# Mutating a nanobody against an actinomycete phosphatase domain protein

The target is a tyrosine-specific protein phosphatase domain-containing protein from Actinomycetota, possibly just one domain of it. The binder is a 116-residue nanobody (VHH).

Target sequence: MSTWFRTYGFADVLDGLLIGAYPLDAEDVAMLEWVGVQRILNLVEDREYDFAQRGVIESALADAGIQECRLALTDYGGLSPDELEAAVQAVLAWLEEGLRTYVHCRAGWQRSAAVAAGVIALRDGIDIDDALAAVQRRKPSADPLPHQREDLRRWWEGRKPATRPRADGAR

Starting nanobody: EVQLVESGGGQVETGGSLRLSCQASGSTFSSYNMAWFRQRPGKEREFVATITASRGITTYGSSVKGRFTISRDNAKSTVYLQMNSLKPEDTAVYYCYARLGDSSSWGQGTQVTVSS

The two are predicted to dock like this:
């Protein structure tokens, strides 16, 4: 494994769902194949990659039969509700098909942890802060930035039915 | 820092074979992941093959899989690309590439020309 992938690692945070660091070489991809990963949601921006690394990884993923979907989220940036929704729904769809799914950002600490929390919250019907705590119990290094936590809460609140009367009658 | 020098390029007929060599000098070769890239006329540089340092895991670009074989000899600090069943579309400058963590190096390239 690459030094980066060994250092930052990956963990199961839900049955069939893993989060972690981005793979950097064919050995990292072989490890993901070995643990049974079938789908990758890649949250890394193009500018975070060297083009040589992308070429190596794309070919290694093809050899492993791992399907990758790219949905870049800004590194250290805010988490837009539309991007969070798209990421969470993509993961839920694969989990419903029984596919072992790997969600990664660069280190596996921030963006992927937020997406995994969203998945757990929706699947288990629990509050978003409790879902993030569940992620952190399995991967203690998972630590979205304060503004990313607030964006995650905002996304979650925007999905809830109104708990008190509102003029628009949201459900 | 590792320095890389390719050799073994040249002209060959369709269906022929060539073996490229890349000699490394400088740092510890055995710790580097090695790869070949190529730049075809009018195209961007593209991945061809890699071999990892640790376990010797190989992977290939889809257009060369089954025809090309990458190998390494750590005792000679050399990586090879055996190219079989060559096609005119394999005509390119072939580059050796080495990576260790954030450190990477490119060779100068060697021309391969496959005639009809």
């Amino acid at each position: 494994m690459s030094t980066w992938f060994r250092t930052y690692g990956f963990a199961d945070v839900l049955d069939g769902l893993l989060i972690g660091a981005y793979p950097l070489d064919a050995e990292d991809v072989a490890m993901l194949e070995w643990v049974g990963v079938q789908r990758i949601l890649n949250l890394v921006e193009d500018r975070e990659y060297d083009f040589a690394q992308r070429g190596v990884i794309e070919s290694a993923l093809a050899d492993a039969g791992i399907q990758e979907c790219r949905l870049a989220l800004t590194d250290y940036g805010g988490l837009s509700p539309d991007e969070l929704e798209a990421a969470v729904q993509a993961v839920l769809a694969w989990l419903e098909e029984g596919l072992r799914t790997y969600v990664h950002c660069r280190a596996g600490w921030q963006r992927s942890a937020a997406v995994a929390a969203g998945v757990i919250a929706l699947r288990d019907g629990i509050d978003i802060d409790d879902a993030l705590a569940a992620v952190q119990r399995r991967k203690p290094s998972a630590d979205p930035l304060p503004h990313q936590r607030e964006d995650l809460r905002r996304w979650w609140e925007g999905r809830k039915p109104a708990t008190r009367p509102r003029a628009d009658g949201a459900r | 820092e590792v320095q890389l020098v390719e050799s073994g390029g040249g002209q060959v007929e369709t269906g022929g074979s060539l073996r490229l060599s890349c000699q490394a000098s400088g740092s510890t070769f055995s710790s580097y992941n090695m790869a070949w890239f190529r730049q075809r006329p009018g195209k961007e540089r593209e991945f061809v093959a890699t071999i990892t340092a640790s376990r010797g895991i190989t992977t290939y670009g889809s257009s060369v899989k089954g025809r090309f074989t990458i190998s390494r000899d750590n005792a000679k600090s050399t990586v090879y690309l055996q190219m079989n069943s060559l096609k005119p579309e394999d005509t390119a400058v072939y580059y050796c590439y080495a990576r260790l963590g954030d450190s990477s190096s490119w060779g100068q390239g060697t021309q391969v020309t496959v005639s009809s």

Nothing here was measured in a lab: the structures are predicted, and each effect is judged by the prediction model's score for the interface. Numbering runs sequentially along each chain and follows no antibody scheme.

The starting design sits against two neighbouring patches. At the first, CDR1 residue N33 hydrogen-bonds to the target's D25, while CDR2 residues T52, S54, R55 and I57 gather around the target's helical A26 and E27.

The second patch runs from the target's D50 to D63 and is mostly helix. Binder framework residues F37, R45, F47 and W106 cover its F51, A52, G55, V56 and S59. At one end, the binder's R99 forms a salt bridge with D50 and Y97 rests on A52. At the other, the binder's T59 and K65 reach D63.

Each variant is made from, and compared with, the best design so far, which I call the working design. Mutations always refer to the binder.

## 1. T59V

T59V scores below the starting design. This CDR2 threonine lies against the target's S59 and A60, and hydrogen-bonds to the S59 backbone and to D63. Valine is nearly the same shape but has a methyl in place of the hydroxyl, and with it the model cannot place the nanobody reliably. That suggests the hydroxyl matters at this polar end of the helix.

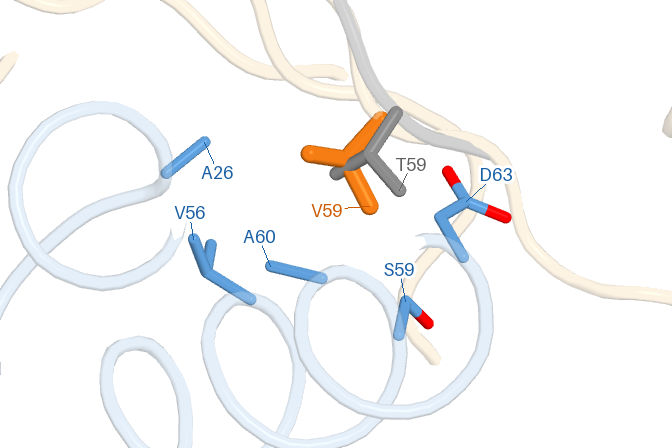
T59V overlaid on the earlier design's pose near target S59, A60 and D63, with the old side chain gray, the new one orange and target residues blue. Each close-up shows one of several predicted models, with close polar atoms joined by dashes; a bond that most other predictions lack is treated as absent in the text.

## 2. Y97N

Y97N is inferior by the score. Y97, at the base of CDR3, lays its ring against the target's A52. Asparagine is shorter and more polar, and the variant has no dependable binding pose. In this background, the ring probably supplies packing that a small amide cannot.

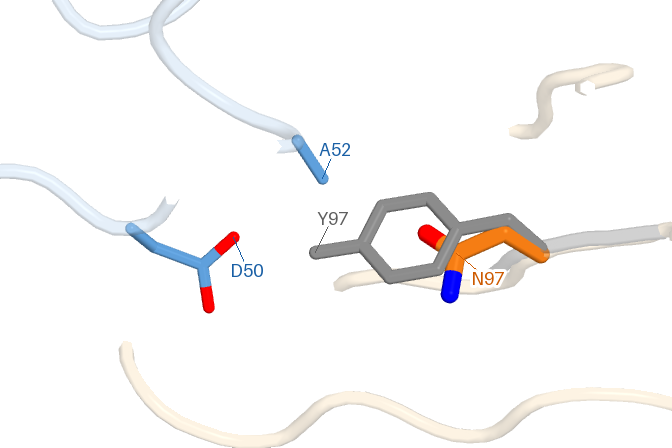
Y97N superimposed on the earlier design's pose, beside target D50 and A52.

## 3. N33S/T59I/R99V

With N33S/T59I/R99V, predicted binding is reduced. The original residues make polar links across the site: N33 to the target's D25, T59 to S59 and D63, and R99 to D50. Serine has less reach than asparagine, and isoleucine and valine have no polar side-chain groups. The pose becomes uncertain, and the blame cannot be divided among the mutations. We keep the starting design.

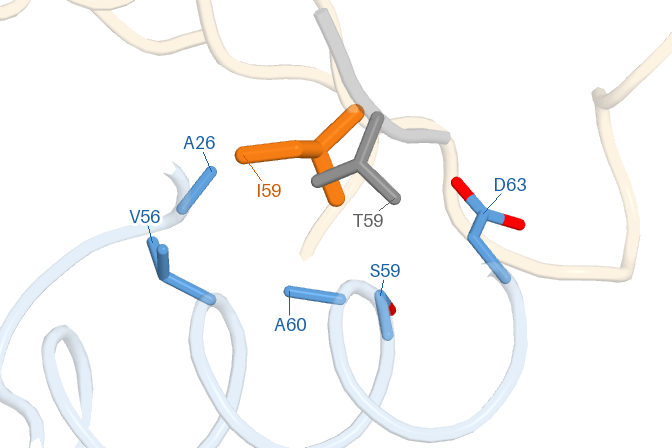
T59I placed on the earlier design's pose, with target V56, S59, A60 and D63.

## 4. R55M

R55M scores above the starting design and becomes the working design. In CDR2, R55 leans on the target's E27 and hydrogen-bonds to it through the backbone. Methionine preserves both interactions.

An arginine beside a glutamate looks like a natural pair, but the model shows no salt bridge here. A long, flexible, uncharged side chain seems sufficient, although the unchanged contacts do not explain why it does better.

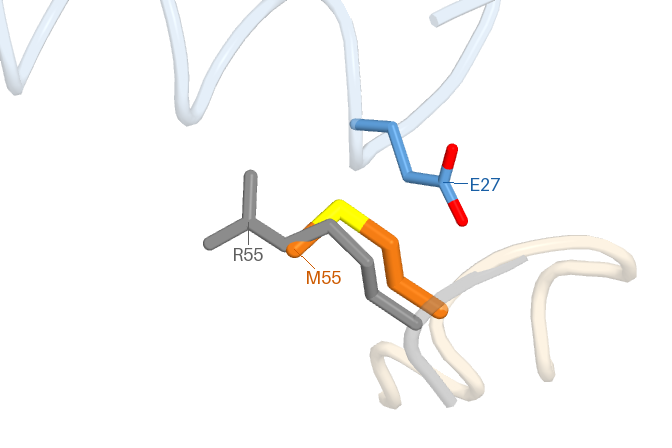
R55M next to target E27.

## 5. G56D

Predicted binding is reduced by G56D. This CDR2 glycine only grazes the target's E27, and aspartate finds no consistent partner. Extra negative charge near E27 or a change in the loop's preferred shape could be responsible, but the contacts establish neither.

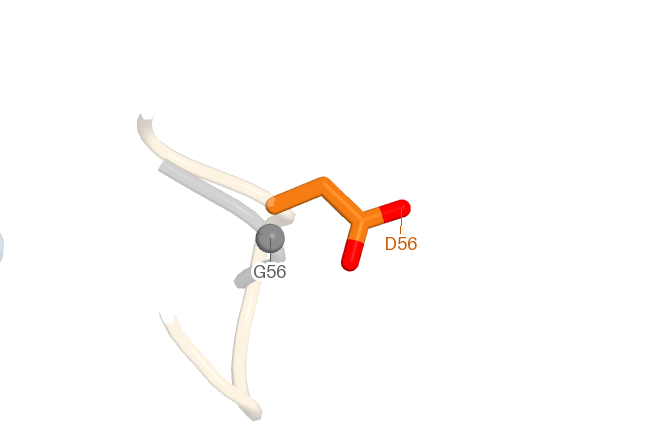
G56D, with no target residue near enough to be drawn.

## 6. R99Y

R99Y scores far below the working design. The arginine in CDR3 pairs with the target's D50 and lies against Q53. Tyrosine gives up the salt bridge, and the model no longer settles on a pose. A plausible reading is that, with the rest of the binder as it stands, nothing makes up for the lost attachment.

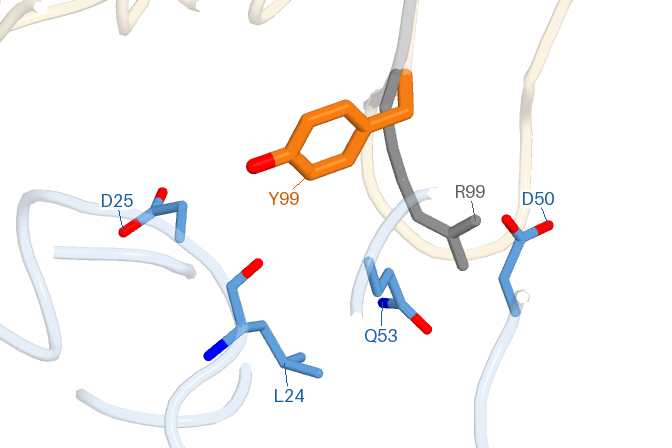
R99Y overlaid on the earlier design's pose, among target L24, D25, D50 and Q53.

## 7. T50L/Y97L

The pair T50L/Y97L is far inferior by the score. The binder's T50 in CDR2 touches the target's V56, and Y97 covers A52. Leucine seems a reasonable partner for either hydrophobic residue, yet no reliable complex emerges. Added bulk at 50, loss of the ring at 97, or both could be at fault. The working design still carries only R55M.

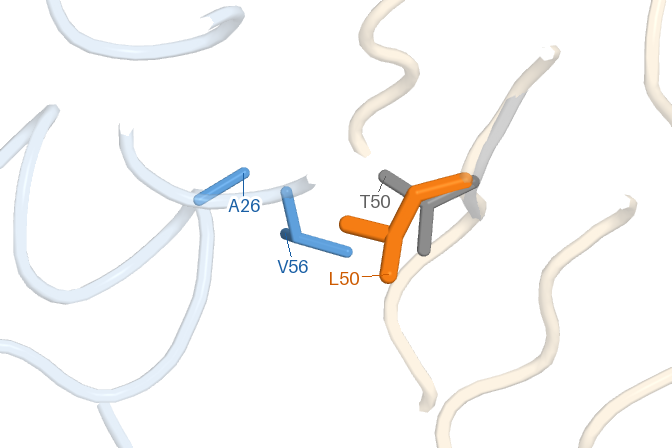
T50L superimposed on the earlier design's pose, near target A26 and V56.

## 8. N33L/S104T

N33L/S104T improves predicted binding, and both mutations are carried forward. At 33, the hydrogen bond to the target's D25 gives way to leucine packing against the same residue. At 104 in CDR3, threonine only brushes the target's D50, as serine did.

Nearby contacts shift too. The binder's T52 now also touches D25, and T59 gains a hydrogen bond to the target's S59 while losing the one to D63. A small adjustment in overall fit may explain the gain, but neither mutation can be credited alone.

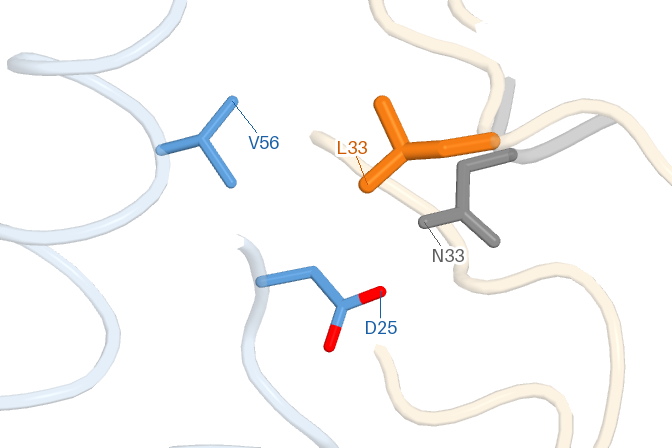
N33L beside target D25 and V56.

## 9. L33N/Y97L/L100E

L33N/Y97L/L100E scores far below the working design. It restores asparagine opposite the target's D25 and puts an acid at CDR3 position 100, where leucine has no lasting contact. It also removes Y97, which in this working design hydrogen-bonds to the target's D50 as well as covering A52. The model gives no trustworthy pose, so we cannot see what the new side chains do.

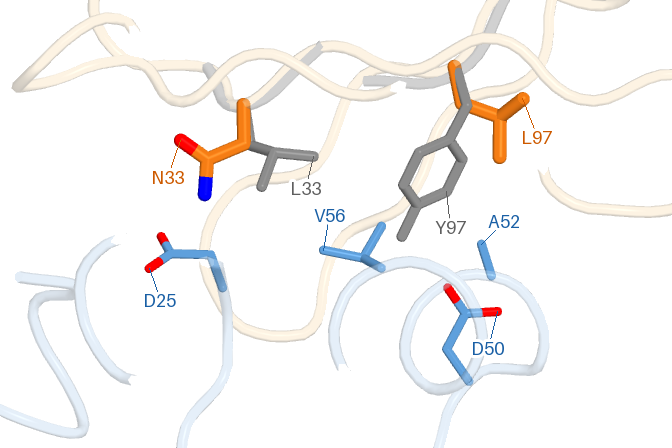
L33N and Y97L laid over the earlier design's pose, with target D25, D50, A52 and V56.

## 10. Y97L

Y97L by itself greatly reduces predicted binding. Leucine stays hydrophobic but offers neither the flat ring against the target's A52 nor the hydroxyl for D50, and the pose is again unreliable. This background appears to depend on the tyrosine. Its loss would be enough to account for variant 9, which therefore says little about L33N or L100E.

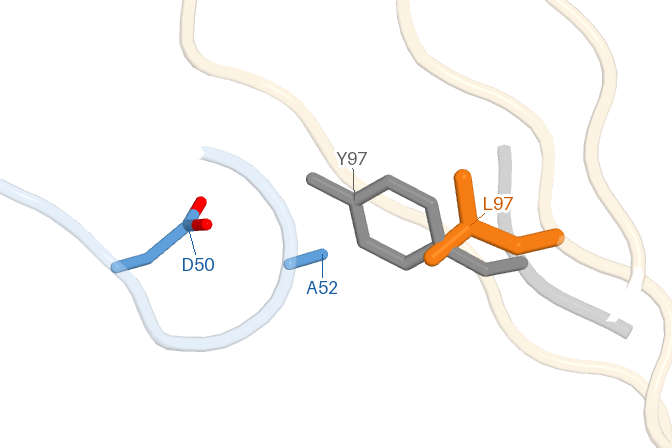
Y97L near target D50 and A52.

## 11. S54V/I57L/Y97K

The combination S54V/I57L/Y97K is far inferior by the score. In the working design, the S54 backbone bonds to the target's E27, and I57 fits against A26 and E27. Lysine at 97 could in principle pair with D50, but the model finds no convincing arrangement. Losing Y97 is the obvious suspect after variant 10, though the CDR2 mutations may contribute.

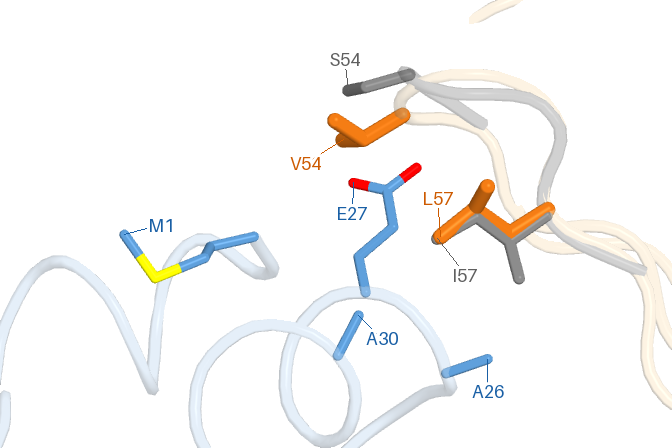
I57L and S54V overlaid on the earlier design's pose, near target A26, E27 and A30.

## 12. L33N/R99Y/L100E

L33N/R99Y/L100E is superior by the score and becomes the working design. N33 recovers its hydrogen bond to the target's D25. Y99 gives up arginine's salt bridge with D50 and packs against D25 and V56, spanning the two patches. E100 hydrogen-bonds to both the backbone and side chain of the target's T3, where leucine held nothing. The gain comes despite the binder's T50 leaving V56, T52 leaving D25, and T59 dropping its recently gained bond to S59.

Compare variant 6, where R99Y scored far below its parent. That sequence differs from this one only in lacking L100E and S104T, so the tyrosine's effect evidently depends on its CDR3 neighbours. The new attachment to T3 may be what lets the loop do without arginine, but no variant isolates it.

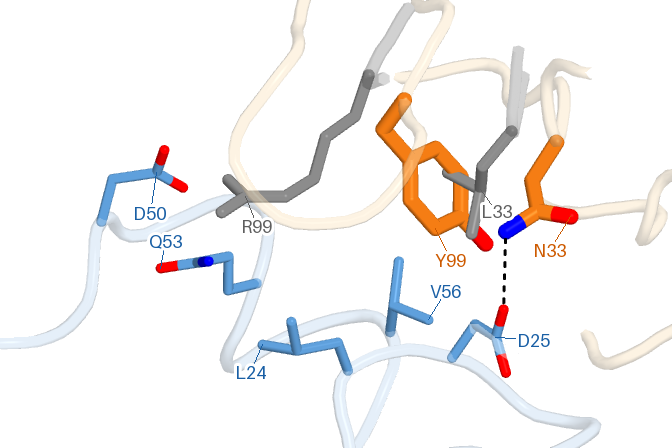
R99Y and L33N with target L24, D25, D50, Q53 and V56.

## 13. M55N/I57R/T59I

Predicted binding is sharply reduced with M55N/I57R/T59I. These CDR2 mutations shorten the side chain lying on the target's E27, put a charge where I57 meets A26 and E27, and remove the hydroxyl from T59, which here bonds to the S59 backbone and D63. No reliable pose remains. The result fits the earlier loss with T59V, but any of these mutations could be involved.

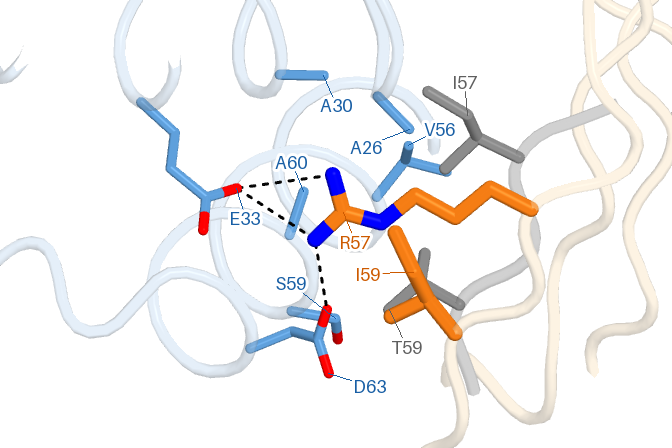
T59I and I57R near target A26, A30, S59 and D63.

## 14. S54K/E100I/D102Q

S54K/E100I/D102Q scores far below the working design. K54 keeps the backbone bond to the target's E27 but brings its positive charge close to the target's R6. Isoleucine at 100 loses the hydrogen bonds to T3. D102 in CDR3 forms a salt bridge with the target's R106 in the working design, and glutamine exchanges that for a hydrogen bond to Y22.

Repulsion at CDR2 and the loss of the CDR3 acids are all credible causes, and their shares are unknown.

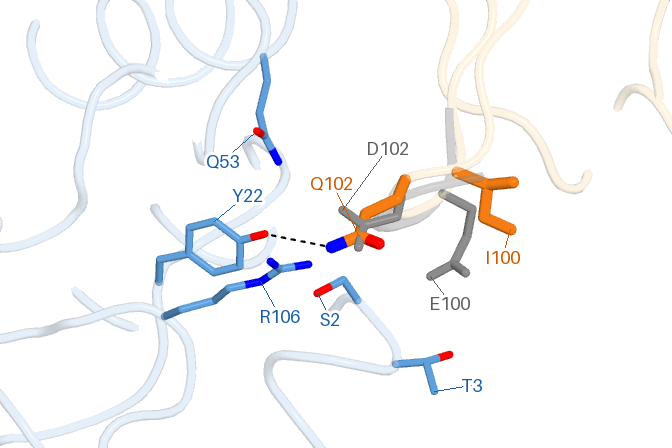
D102Q and E100I with target T3, Y22 and R106.

## 15. S54G/G56L

S54G/G56L leaves predicted binding essentially unchanged, so it is not adopted. Glycine at 54 still bonds to the target's E27, as you would expect for an interaction made by the backbone. Leucine at 56 only skims E27 despite its size. Glycine is thus not essential at 56, at least in this pairing, which argues against bulk alone as the trouble with G56D.

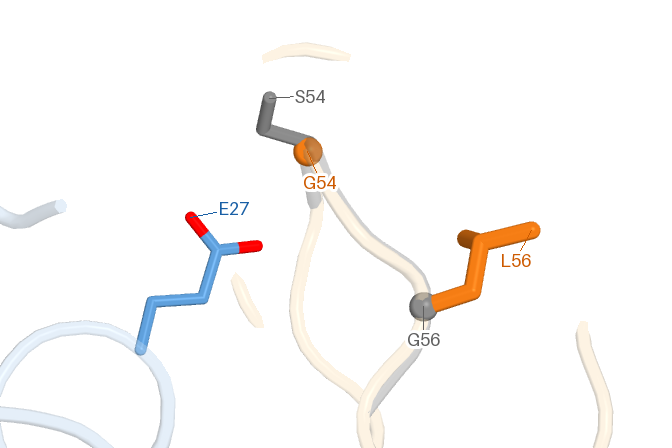
S54G and G56L beside target E27.

## 16. S54T/I57Y

S54T/I57Y is inferior by the score. Threonine retains the backbone bond to the target's E27. Tyrosine at 57 still touches E27 but trades A26 for A30, a turn further along the helix, and the binder's T59 picks up contact with A60. The compact isoleucine may fit A26 better than a ring can, although a cost from S54T cannot be excluded.

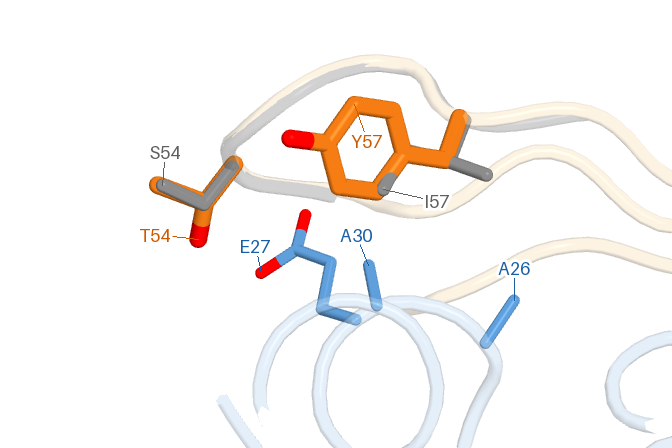
I57Y and S54T against target A26, E27 and A30.

## 17. T52Q

T52Q greatly reduces predicted binding. This CDR2 threonine nestles against the target's A26 and E27 and hydrogen-bonds to E27. Glutamine can also donate hydrogen bonds, but the model cannot place the variant with confidence. The likely problem is geometry, since a longer side chain would carry its polar group past the spot that threonine reaches.

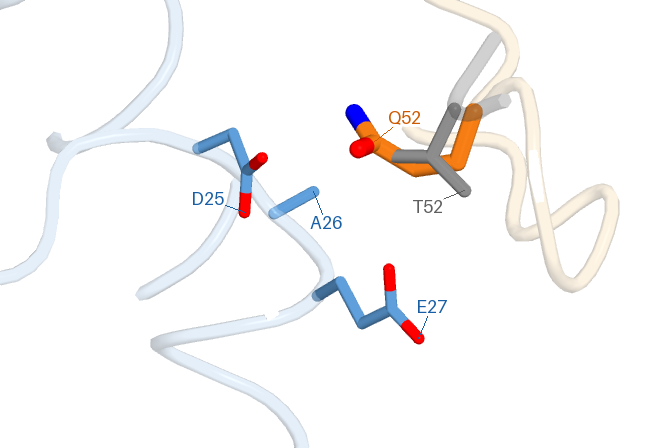
T52Q near target D25, A26 and E27.

## 18. S54D/Y97L

S54D/Y97L scores about level with the working design, which stays as it is. D54 keeps the backbone bond to the target's E27, although the like charges now sit close together. L97 makes only glancing contact with A52.

The same Y97L was very costly in variant 10. In the present working design, Y97 no longer bonds to D50, and Y99 and E100 provide other attachments, so the interface may lean on it less. Compensation by S54D also remains possible.

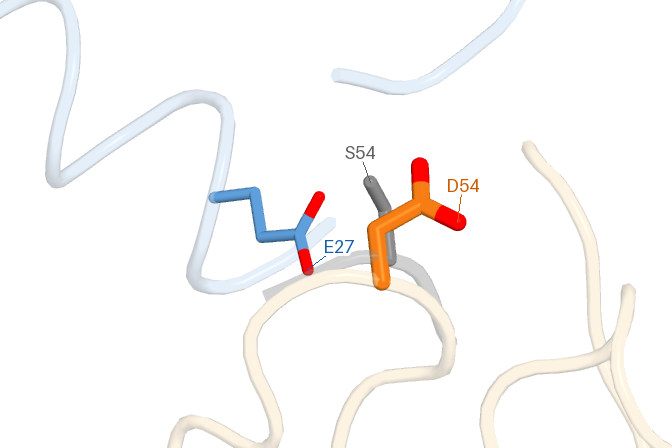
S54D next to target E27.

## The resulting design

The best design overall is variant 12, which scores far above the start and has a confidently predicted interface. Its net mutations are R55M/R99Y/L100E/S104T, with position 33 back to asparagine.

Final nanobody: EVQLVESGGGQVETGGSLRLSCQASGSTFSSYNMAWFRQRPGKEREFVATITASMGITTYGSSVKGRFTISRDNAKSTVYLQMNSLKPEDTAVYYCYAYEGDSTSWGQGTQVTVSS

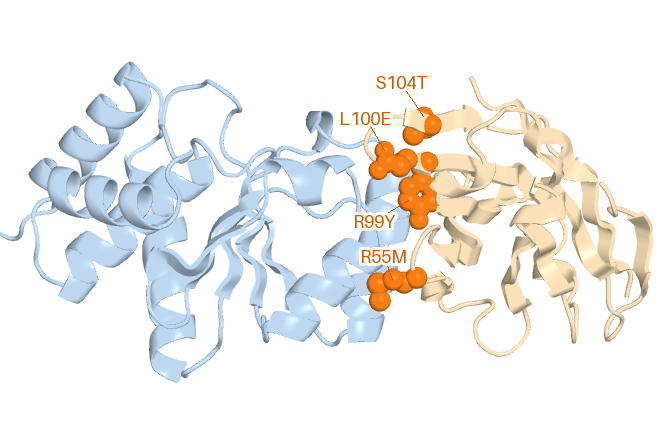
The whole final complex, with the target pale blue, the binder pale orange and side chains that differ from the start as orange spheres.

## What the predictions favor against this target

Around the target's A26 and E27, the predictions favor a close-fitting CDR2: short, hydroxyl-bearing T52, compact hydrophobic I57, and methionine over arginine at 55. Position 54 binds through its backbone and appears more forgiving. Binder N33 supplies a hydrogen bond to neighbouring D25, though leucine can also pack there.

Along the target's F51 to D63 helix, binder F37, R45, F47 and W106 provide a broad packing surface, which was never varied. At the polar end, K65 pairs with D63, and every variant that removed the hydroxyl of T59 scored lower.

In CDR3, the favored combination is aromatic Y99 across the target's D25 and V56, acidic E100 at T3, and acidic D102 at R106. Tyrosine is the safest choice at 97, especially while 99 is arginine.

The predictions argue against a longer side chain at 52, a purely hydrophobic one at 59, and aspartate at 56. With less certainty, they also disfavor a large ring at 57, a positive charge at 54 near the target's R6, and removal of the CDR3 acids. Treat the CDR3 residues as a set, because both R99Y and Y97L fare very differently depending on the mutations that accompany them.